The starting design is a 116-residue nanobody modelled against LAMTOR5, a subunit of the vertebrate Ragulator complex. All structures and binding effects described here are computed, and none has been measured.

Target sequence: MESVLEKHLDDTMKSPGVMGVLCTDSHGLNLGSRGTLTEKHAGVVSVLAAQATQLSPDPMDVPVVCLESDNGNILIMKHSDITVAMHKVSS

Starting nanobody: EVQLQASGGGLVQAGGSLRLSCAASRSTFEILLMGWYRQAPGKQRELVASILEGGFTAYPDSVKGRFAISRDNAENTVYLQMNSLKPEDTAVYYCNTIDEVGRQFWGQGTQVTVSS

Folding the sequences together gives this model.
């Protein structure tokens, strides 16, 4: 596990309202996670991001999947060769 | 909503450097992603660099190792350090943001011209 990846996971958890963060590769392999998002979510997160890309009318746009619930939002996006998911609450 | 003001473009000789900056106005929602895209005449807009609020960065191979993106979350400002510039880097450079609720905003762009 890369030390740079671990630092970014930790730094993401310091952002206001972030309760969880998860990174996967393009194949859904868990690269690391913190908080409310765990390796169990890696496959689903990767698939959601990949399918959302197919819906974009502009292939250069990278869509953000936002899942709203009573427990906050889960934000999912492809970022380079990884997929990042964050669980954020706002007050 | 969020207004983006980009600066730092100009004319530079091949092999030179430029630093772009882009300040985002205050918004109700935190900014999740800040990035830079570029568009040369007759070509599609392409990603140059992006950075998430946790520091995750992304670059295409064409600029990797030459360009560096950074952000100042307190100032809502993103920077692009461009080194070893080539004529093929000539384009209008646009900054963008995506906030924590998925809304995307674009700046007006700044021209970068690299002469041989």
């Amino acid at each position: 596990m890369e030390s740079v990846l671990e630092k970014h996971l930790d730094d993401t958890m310091k952002s206001p309202g972030v309760m969880g963060v998860l990174c996967t590769d393009s194949h859904g392999l868990n690269l690391g996670s913190r908080g409310t998002l765990t390796e169990k979510h890696a496959g689903v997160v990767s698939v959601l991001a990949a399918q959302a890309t197919q819906l974009s009318p502009d292939p250069m746009d990278v869509p953000v999947v936002c899942l709203e619930s009573d427990n906050g939002n889960i934000l999912i996006m492809k970022h380079s060769d990884i997929t990042v998911a964050m669980h954020k609450v706002s007050s | 909503e969020v207004q983006l003001q980009a600066s730092g473009g100009g004319l530079v000789q091949a092999g030179g450097s430029l630093r772009l900056s882009c300040a985002a106005s205050r918004s109700t929602f935190e900014i999740l992603l800040m990035g830079w895209y570029r568009q040369a005449p007759g070509k599609q807009r392409e990603l140059v660099a992006s950075i998430l609020e946790g520091g995750f960065t992304a670059y295409p191979d064409s600029v990797k190792g030459r360009f560096a993106i950074s952000r100042d979350n307190a100032e809502n400002t993103v920077y692009l350090q461009m080194n070893s510039l080539k004529p093929e880097d000539t384009a209008v450079y646009y900054c963008n943001t995506i906030d924590e609720v998925g809304r995307q905003f674009w700046g007006q762009g700044t021209q970068v011209t690299v002469s041989s």

Residues are numbered sequentially along each chain, not by an antibody scheme. The nanobody leans mostly on its second binding loop, CDR2. Its Phe56 sits between a target helix (Leu5, His8, Leu9) and target strands (Cys23, Ile82), while its Ser50, Leu52 and Ala58 gather around target His79. From CDR1, Leu32 and Leu33 touch target Met86 and Met77, and from CDR3, Ile98 touches target Val64. The binder's Glu53 and Glu100 both form salt bridges with target Lys88.

Each trial alters the best design so far, called the reference.

## Trial 1: G54E and F56G

The backbone of binder Gly54 hydrogen-bonds to target His8, and Phe56 occupies the neighbouring hydrophobic patch. Do G54E and F56G leave binding intact?

Result: No, they are predicted to impair it, and the variant cannot be placed reliably on the target. Losing the ring and losing glycine's flexibility at 54 are both plausible causes.

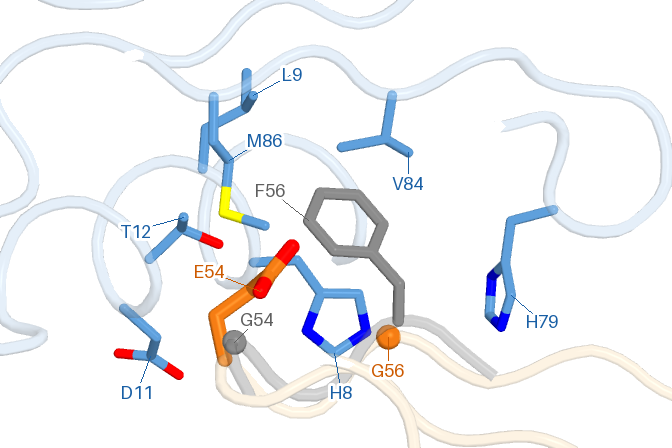
G54E and F56G laid onto the reference pose, with old side chains gray, new ones orange and target residues, including His8, Leu9 and Val84, blue. These views use one predicted model apiece and draw its polar contacts as dashes; some don't hold up in repeat predictions, and the text doesn't count them.

## Trial 2: I51W and F56Y

Binder Ile51 only grazes target His79, whereas Phe56 nestles against the target helix. Would the I51W and F56Y variant bind better or worse than the reference?

Result: Far worse, by prediction, with no trustworthy placement. A bulky tryptophan might distort the base of CDR2, but its effect cannot be separated from the tyrosine's.

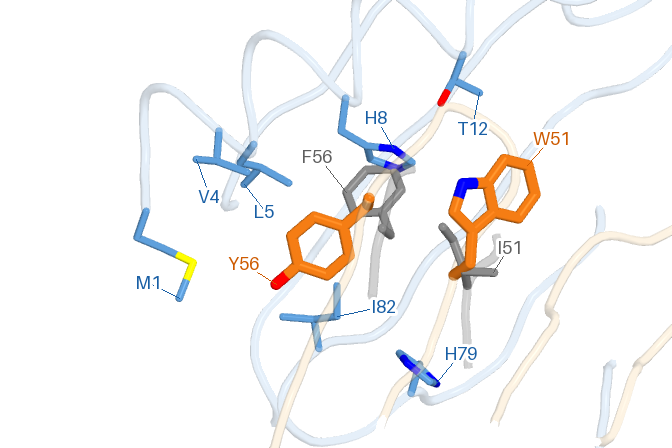
I51W and F56Y, with target Leu5, His8, His79 and Ile82.

## Trial 3: L52F

Binder Leu52 rests on Met77, His79 and Val84 in the target's strands. What's the verdict on L52F?

Result: Unfavourable, with weaker predicted binding and an uncertain pose. Both side chains are hydrophobic, so the likely problem is shape: a larger, rigid ring may not fit where leucine does.

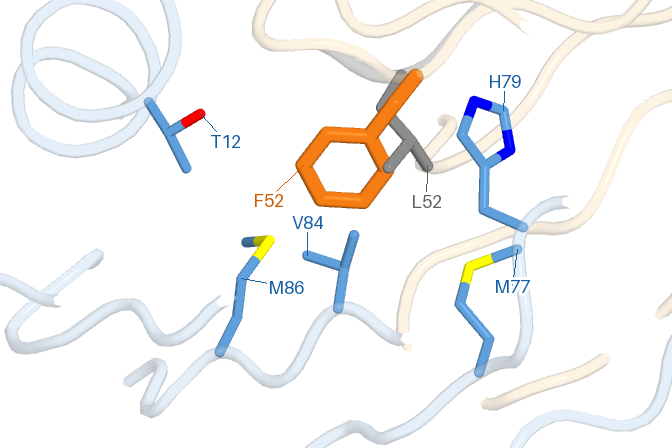
L52F, with target Met77, His79 and Val84.

## Trial 4: F56Y and A58I

Binder Phe56 reaches target Leu9 and Cys23, among others, and the small Ala58 touches target His79 and Ser80. Do F56Y and A58I leave binding intact?

Result: Yes, and they are predicted to improve it. This variant becomes the reference.

The nanobody shifts. Tyr56 lies against target Val4, Leu5, His8 and Ile82, and Ile58 against target Ser80 and Ile82. Binder Leu33 gains target His79, Leu52 trades target His79 and Val84 for His8, and Leu32 leaves target Met86. Isoleucine may help by covering hydrophobic surface that alanine cannot reach, although neither substitution can be credited alone.

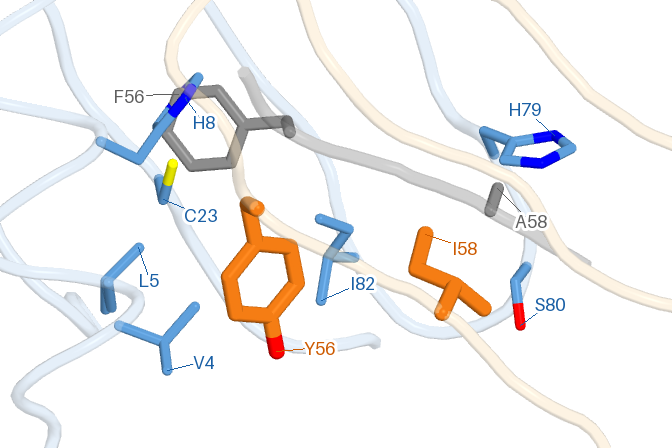
F56Y and A58I, with target Val4, Leu5, His8, Ser80 and Ile82.

## Trial 5: S50G and Y56L

Binder Ser50 hydrogen-bonds to target His79, and Tyr56 now leans on the target helix. Would the S50G and Y56L variant bind better or worse than the reference?

Result: Much worse in the prediction, and no dependable pose emerges. Glycine removes a hydrogen-bonding hydroxyl and leucine removes a flat aromatic face. Either loss could be responsible.

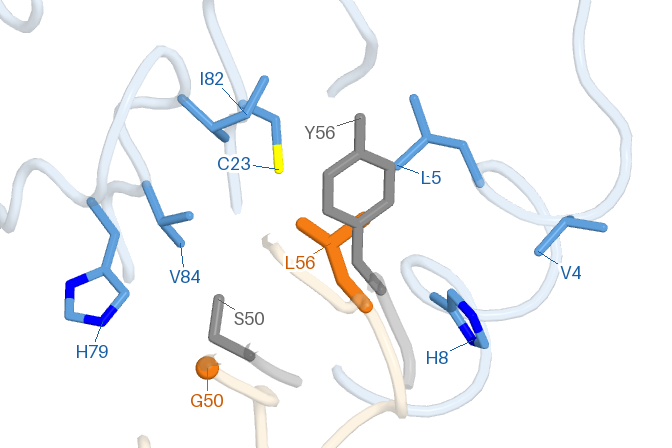
S50G and Y56L, with target Leu5, His8, His79 and Ile82.

## Trial 6: G54K

Binder Gly54 still meets target His8 through a backbone hydrogen bond. What's the verdict on G54K?

Result: Strongly unfavourable, with far weaker predicted binding and no reliable placement. Glycine permits backbone angles and close approaches that other residues resist, and this loop probably needs that freedom.

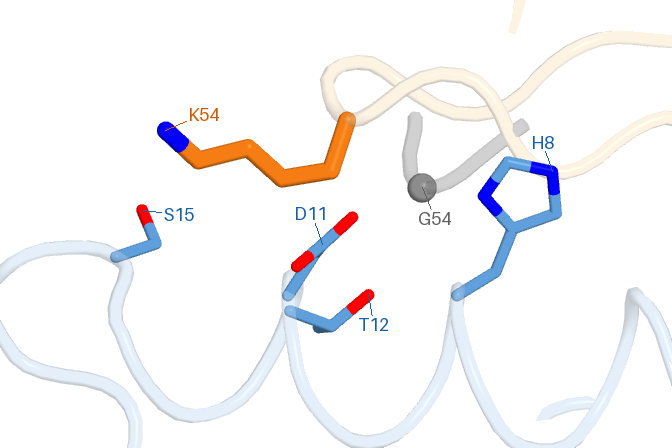
G54K, with target His8, Asp11, Thr12 and Ser15.

## Trial 7: G54T and Q104W

While binder Gly54 bonds to target His8, Gln104 in CDR3 only brushes target Met60, Asp61 and Val62. Do G54T and Q104W leave binding intact?

Result: No, predicted binding falls sharply, and the pose is unresolved. Tryptophan may contribute, but variants with glutamate, lysine and threonine at 54 have all lost ground. That suggests a need for glycine more than a problem with one charge.

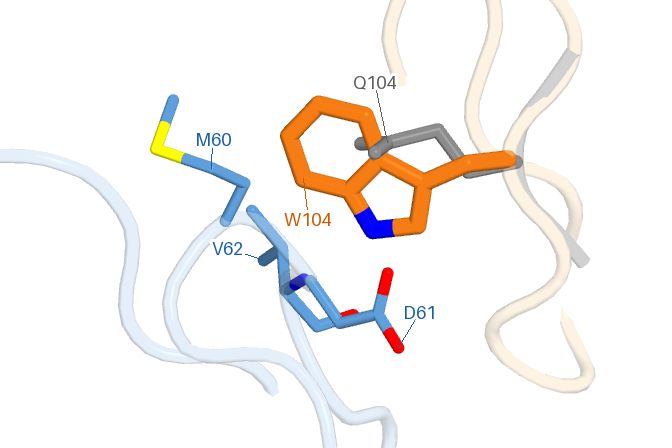
Q104W laid onto the reference pose, with target Met60, Asp61 and Val62.

## Trial 8: Y56F and I58L

Binder Tyr56 and Ile58 both touch target Ile82. Would the Y56F and I58L variant bind better or worse than the reference?

Result: Far worse, as modelled, with no convincing pose. Phenylalanine is accommodated in the starting design, so suspicion falls on leucine, which branches farther from the backbone than isoleucine. The missing tyrosine hydroxyl could also matter in the shifted arrangement.

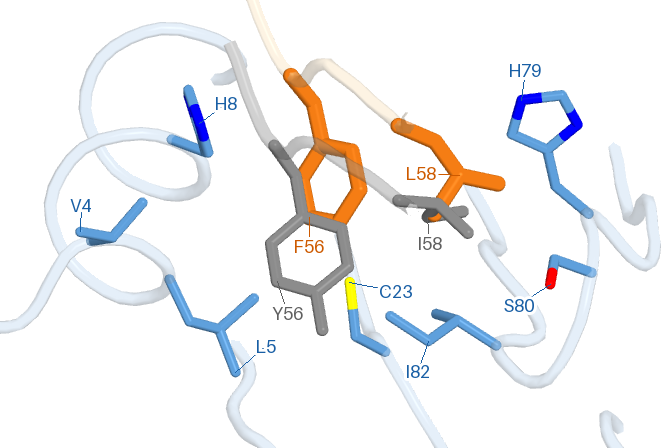
Y56F and I58L, with target His8, Ser80 and Ile82.

## Trial 9: Y56V

Binder Tyr56 spans target Val4, Leu5, His8 and Ile82. What's the verdict on Y56V?

Result: Unfavourable, with a large drop in predicted binding and no clear placement. Valine is hydrophobic but probably too short to bridge helix and strand as a ring does.

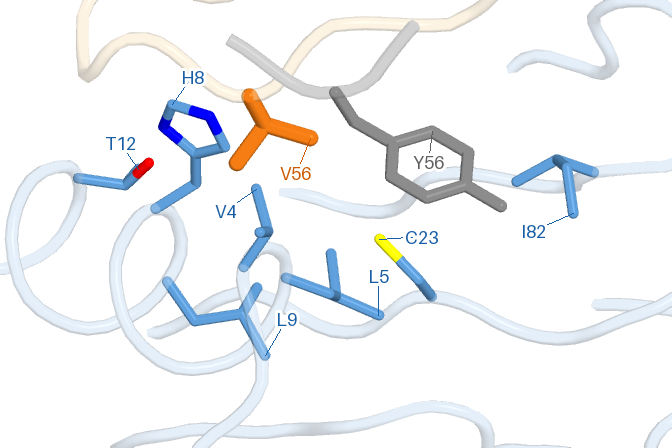
Y56V, with target Val4, Leu5, His8 and Ile82.

## Trial 10: L52Y and I58L

Binder Leu52 touches target His8, and Ile58 covers target Ser80 and Ile82. Do L52Y and I58L leave binding intact?

Result: No, they are predicted to impair it severely, leaving the contacts uncertain. A ring at 52 and leucine at 58 each appear in an earlier losing variant, so either may fit poorly.

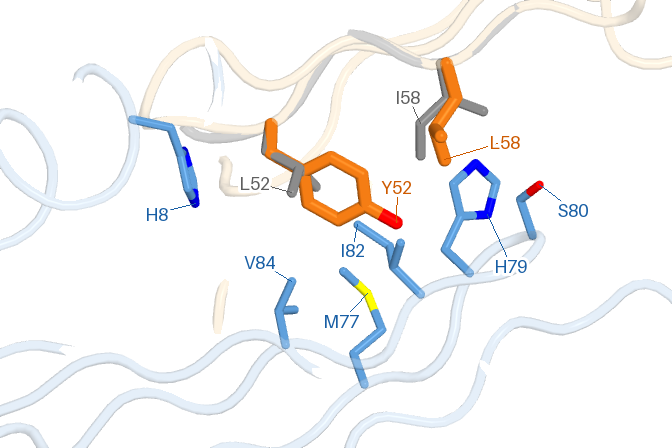
L52Y and I58L laid onto the reference pose, with target His8, Met77, Ser80 and Ile82.

## Trial 11: E53D and Y56F

In the reference, binder Glu53 only skims target Ser15 and Met86, while Tyr56 rests on the target helix. Would the E53D and Y56F variant bind better or worse?

Result: Far worse, according to the prediction, and there is no reliable pose to explain why. Both variants containing Y56F fare badly, hinting that this arrangement prefers tyrosine to phenylalanine, but each carries a second substitution.

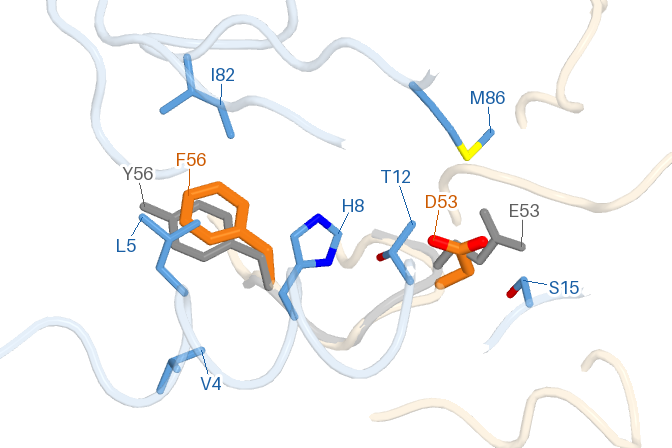
E53D and Y56F laid onto the reference pose, with target His8, Ser15, Ile82 and Met86.

## Trial 12: E53T and Y56W

Binder Glu53 again starts with little hold on target Ser15 and Met86, and Tyr56 contacts target Val4, Leu5, His8 and Ile82. What's the verdict on E53T and Y56W?

Result: Strongly favourable: predicted binding improves greatly, and this variant becomes the reference.

The pose shifts again. Thr53 hydrogen-bonds to target Ser15 and fits against both it and Met86. Trp56 keeps target Leu5 and His8 and exchanges Val4 and Ile82 for Leu9, Cys23 and Val84. Its double ring plausibly fills the space between helix and strands more fully, while threonine offers a hydroxyl and a methyl to a partly polar site. Their contributions cannot be separated.

Elsewhere, binder Glu30 gains a salt bridge to target Lys88, Leu32 meets that same lysine, and Tyr37 reaches target Val62. Binder Leu33 loses target Met77, and both Leu52 and the Gly54 backbone let go of target His8.

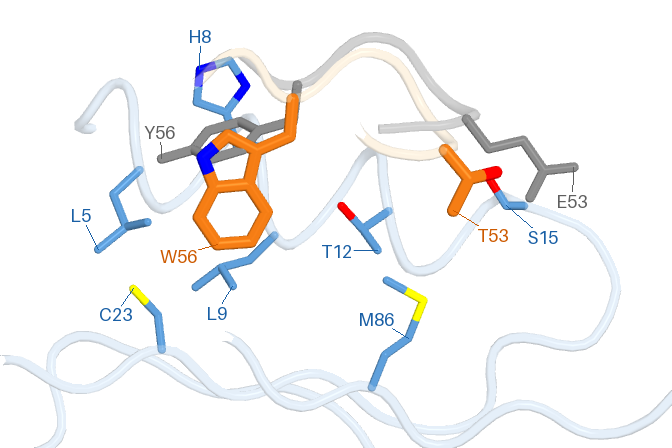
E53T and Y56W, with the old binder laid onto the new pose beside target Leu5, His8, Leu9, Ser15, Cys23 and Met86.

## Trial 13: G102A and Q104V

Binder Gly102 makes only glancing contact with target Val64 and Leu75, and Gln104 now hydrogen-bonds to the backbone of target Val62. Do G102A and Q104V leave binding intact?

Result: Yes, predicted binding is essentially untouched, and the reference stays.

Ala102 settles against target Val64 and Cys66, and binder Leu32 gains target Leu75. Val104 loses the hydrogen bond and hardly reaches target Val62 and Val64. The added packing may offset the lost bond.

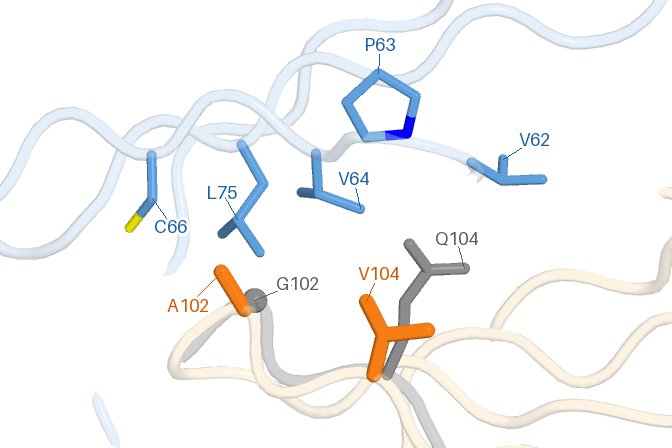
G102A and Q104V, with target Val62, Val64, Cys66 and Leu75.

## Trial 14: L32I

Binder Leu32 lies against target Lys88. Would the L32I variant bind better or worse than the reference?

Result: Better, by prediction, so L32I is carried forward.

Ile32 contacts target Leu75 instead. The side chain's size is unchanged, so the gain probably comes from its branching, which lets it meet a fully hydrophobic partner on the strands.

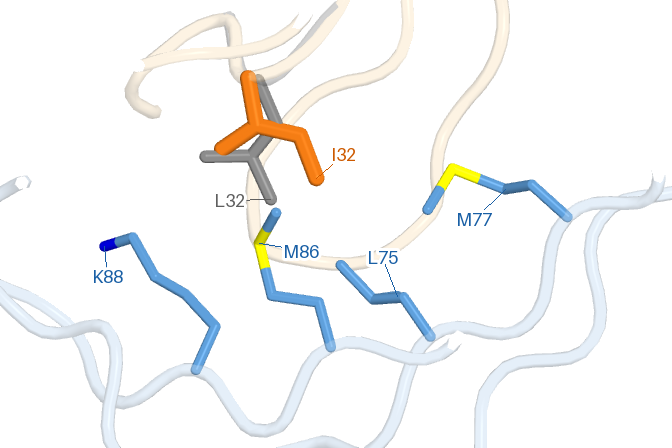
L32I, with target Leu75, Met77, Met86 and Lys88.

## Trial 15: E30D and D99N

Binder Glu30 forms a salt bridge with target Lys88 and a hydrogen bond with target Ser91. Binder Asp99 just grazes target Leu75. What's the verdict on E30D and D99N?

Result: Neutral. Predicted binding is about the same, and neither substitution is kept.

Asp30 preserves both polar interactions and also rests against target Lys88, while Asn99 remains peripheral. The largely unchanged contacts probably explain the tie.

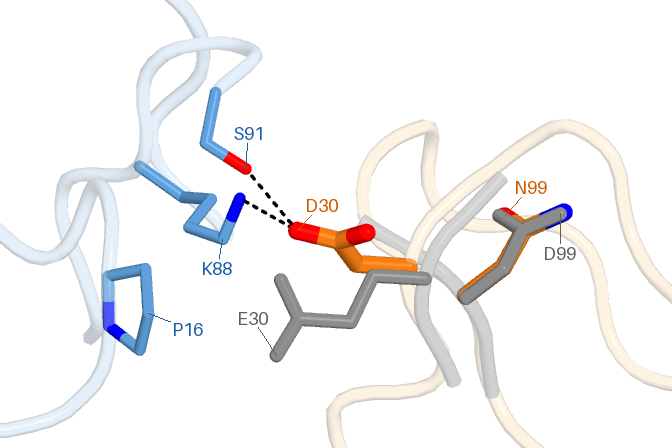
E30D and D99N, with target Pro16, Lys88 and Ser91.

## Trial 16: E30D and S50N

Binder Glu30 holds target Lys88 and Ser91, and Ser50 hydrogen-bonds to target His79. Do E30D and S50N leave binding intact?

Result: No, predicted binding is far weaker, and the reference stands.

Asn50 keeps the bond to target His79, but Asp30 loses the salt bridge and scarcely meets target Ser91. Binder Glu100 also loses its salt bridge to target Lys88 and its backbone hydrogen bond to target Asn73. New contacts from binder Ile32 to target Lys88 and binder Leu52 to target Val84 do not compensate. Since E30D is tolerated in trial 15, the larger residue at 50 may be disturbing the fit, alone or together with the shorter acid.

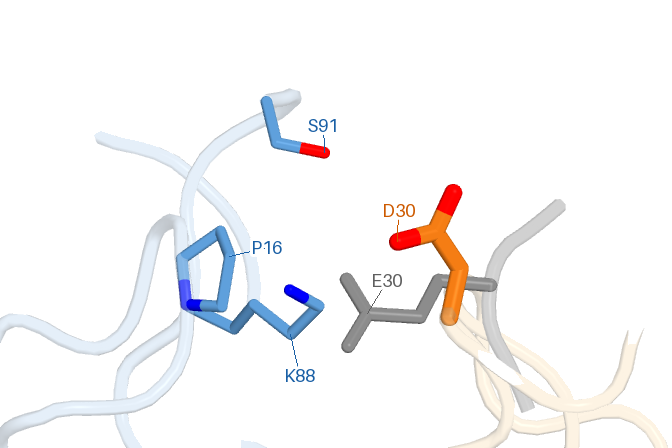
E30D, with target Pro16, Lys88 and Ser91.

## What LAMTOR5 wants from a binder

The best design comes from trial 14. It carries L32I, E53T, F56W and A58I relative to the start and is predicted to bind far better, with a confidently modelled interface.

Final nanobody: EVQLQASGGGLVQAGGSLRLSCAASRSTFEIILMGWYRQAPGKQRELVASILTGGWTIYPDSVKGRFAISRDNAENTVYLQMNSLKPEDTAVYYCNTIDEVGRQFWGQGTQVTVSS

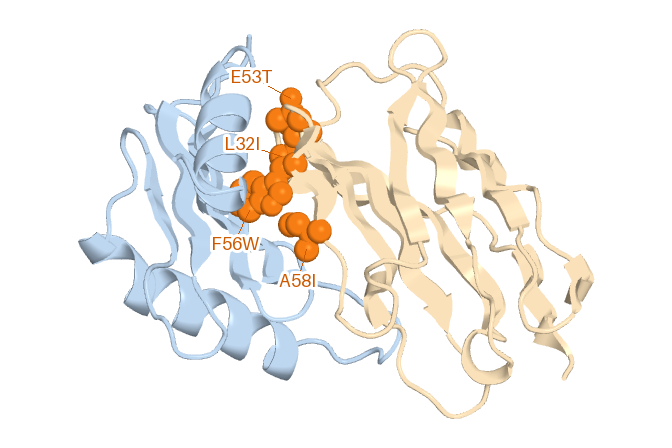
The final complex, with the target pale blue, the binder pale orange and side chains that differ from the start shown as orange spheres.

The predictions favour a large aromatic anchor at binder position 56, with tryptophan spanning the target's helix and strands. Around it they favour threonine at 53 and glycine at 54, both hydrogen-bonded to target Ser15, a small hydrogen-bonding serine at 50 facing target His79, and isoleucine at 58 against target His79 and Ile82. Isoleucine also suits position 32, beside target Leu75, and is the only gain traced to a single substitution.

The favoured design flanks target Lys88 with acids at binder positions 30 and 100. It also covers hydrophobic target surface: Ile98 meets target Val64 and Met77, and framework residues Tyr37 and Trp106 meet target Val62, whose backbone bonds to binder Gln104.

The predictions argue against replacing Gly54, putting a ring at 52 or using a small aliphatic residue at 56. Paired substitutions add more tentative warnings against changing Ser50, placing leucine at 58 or losing the salt bridges to target Lys88.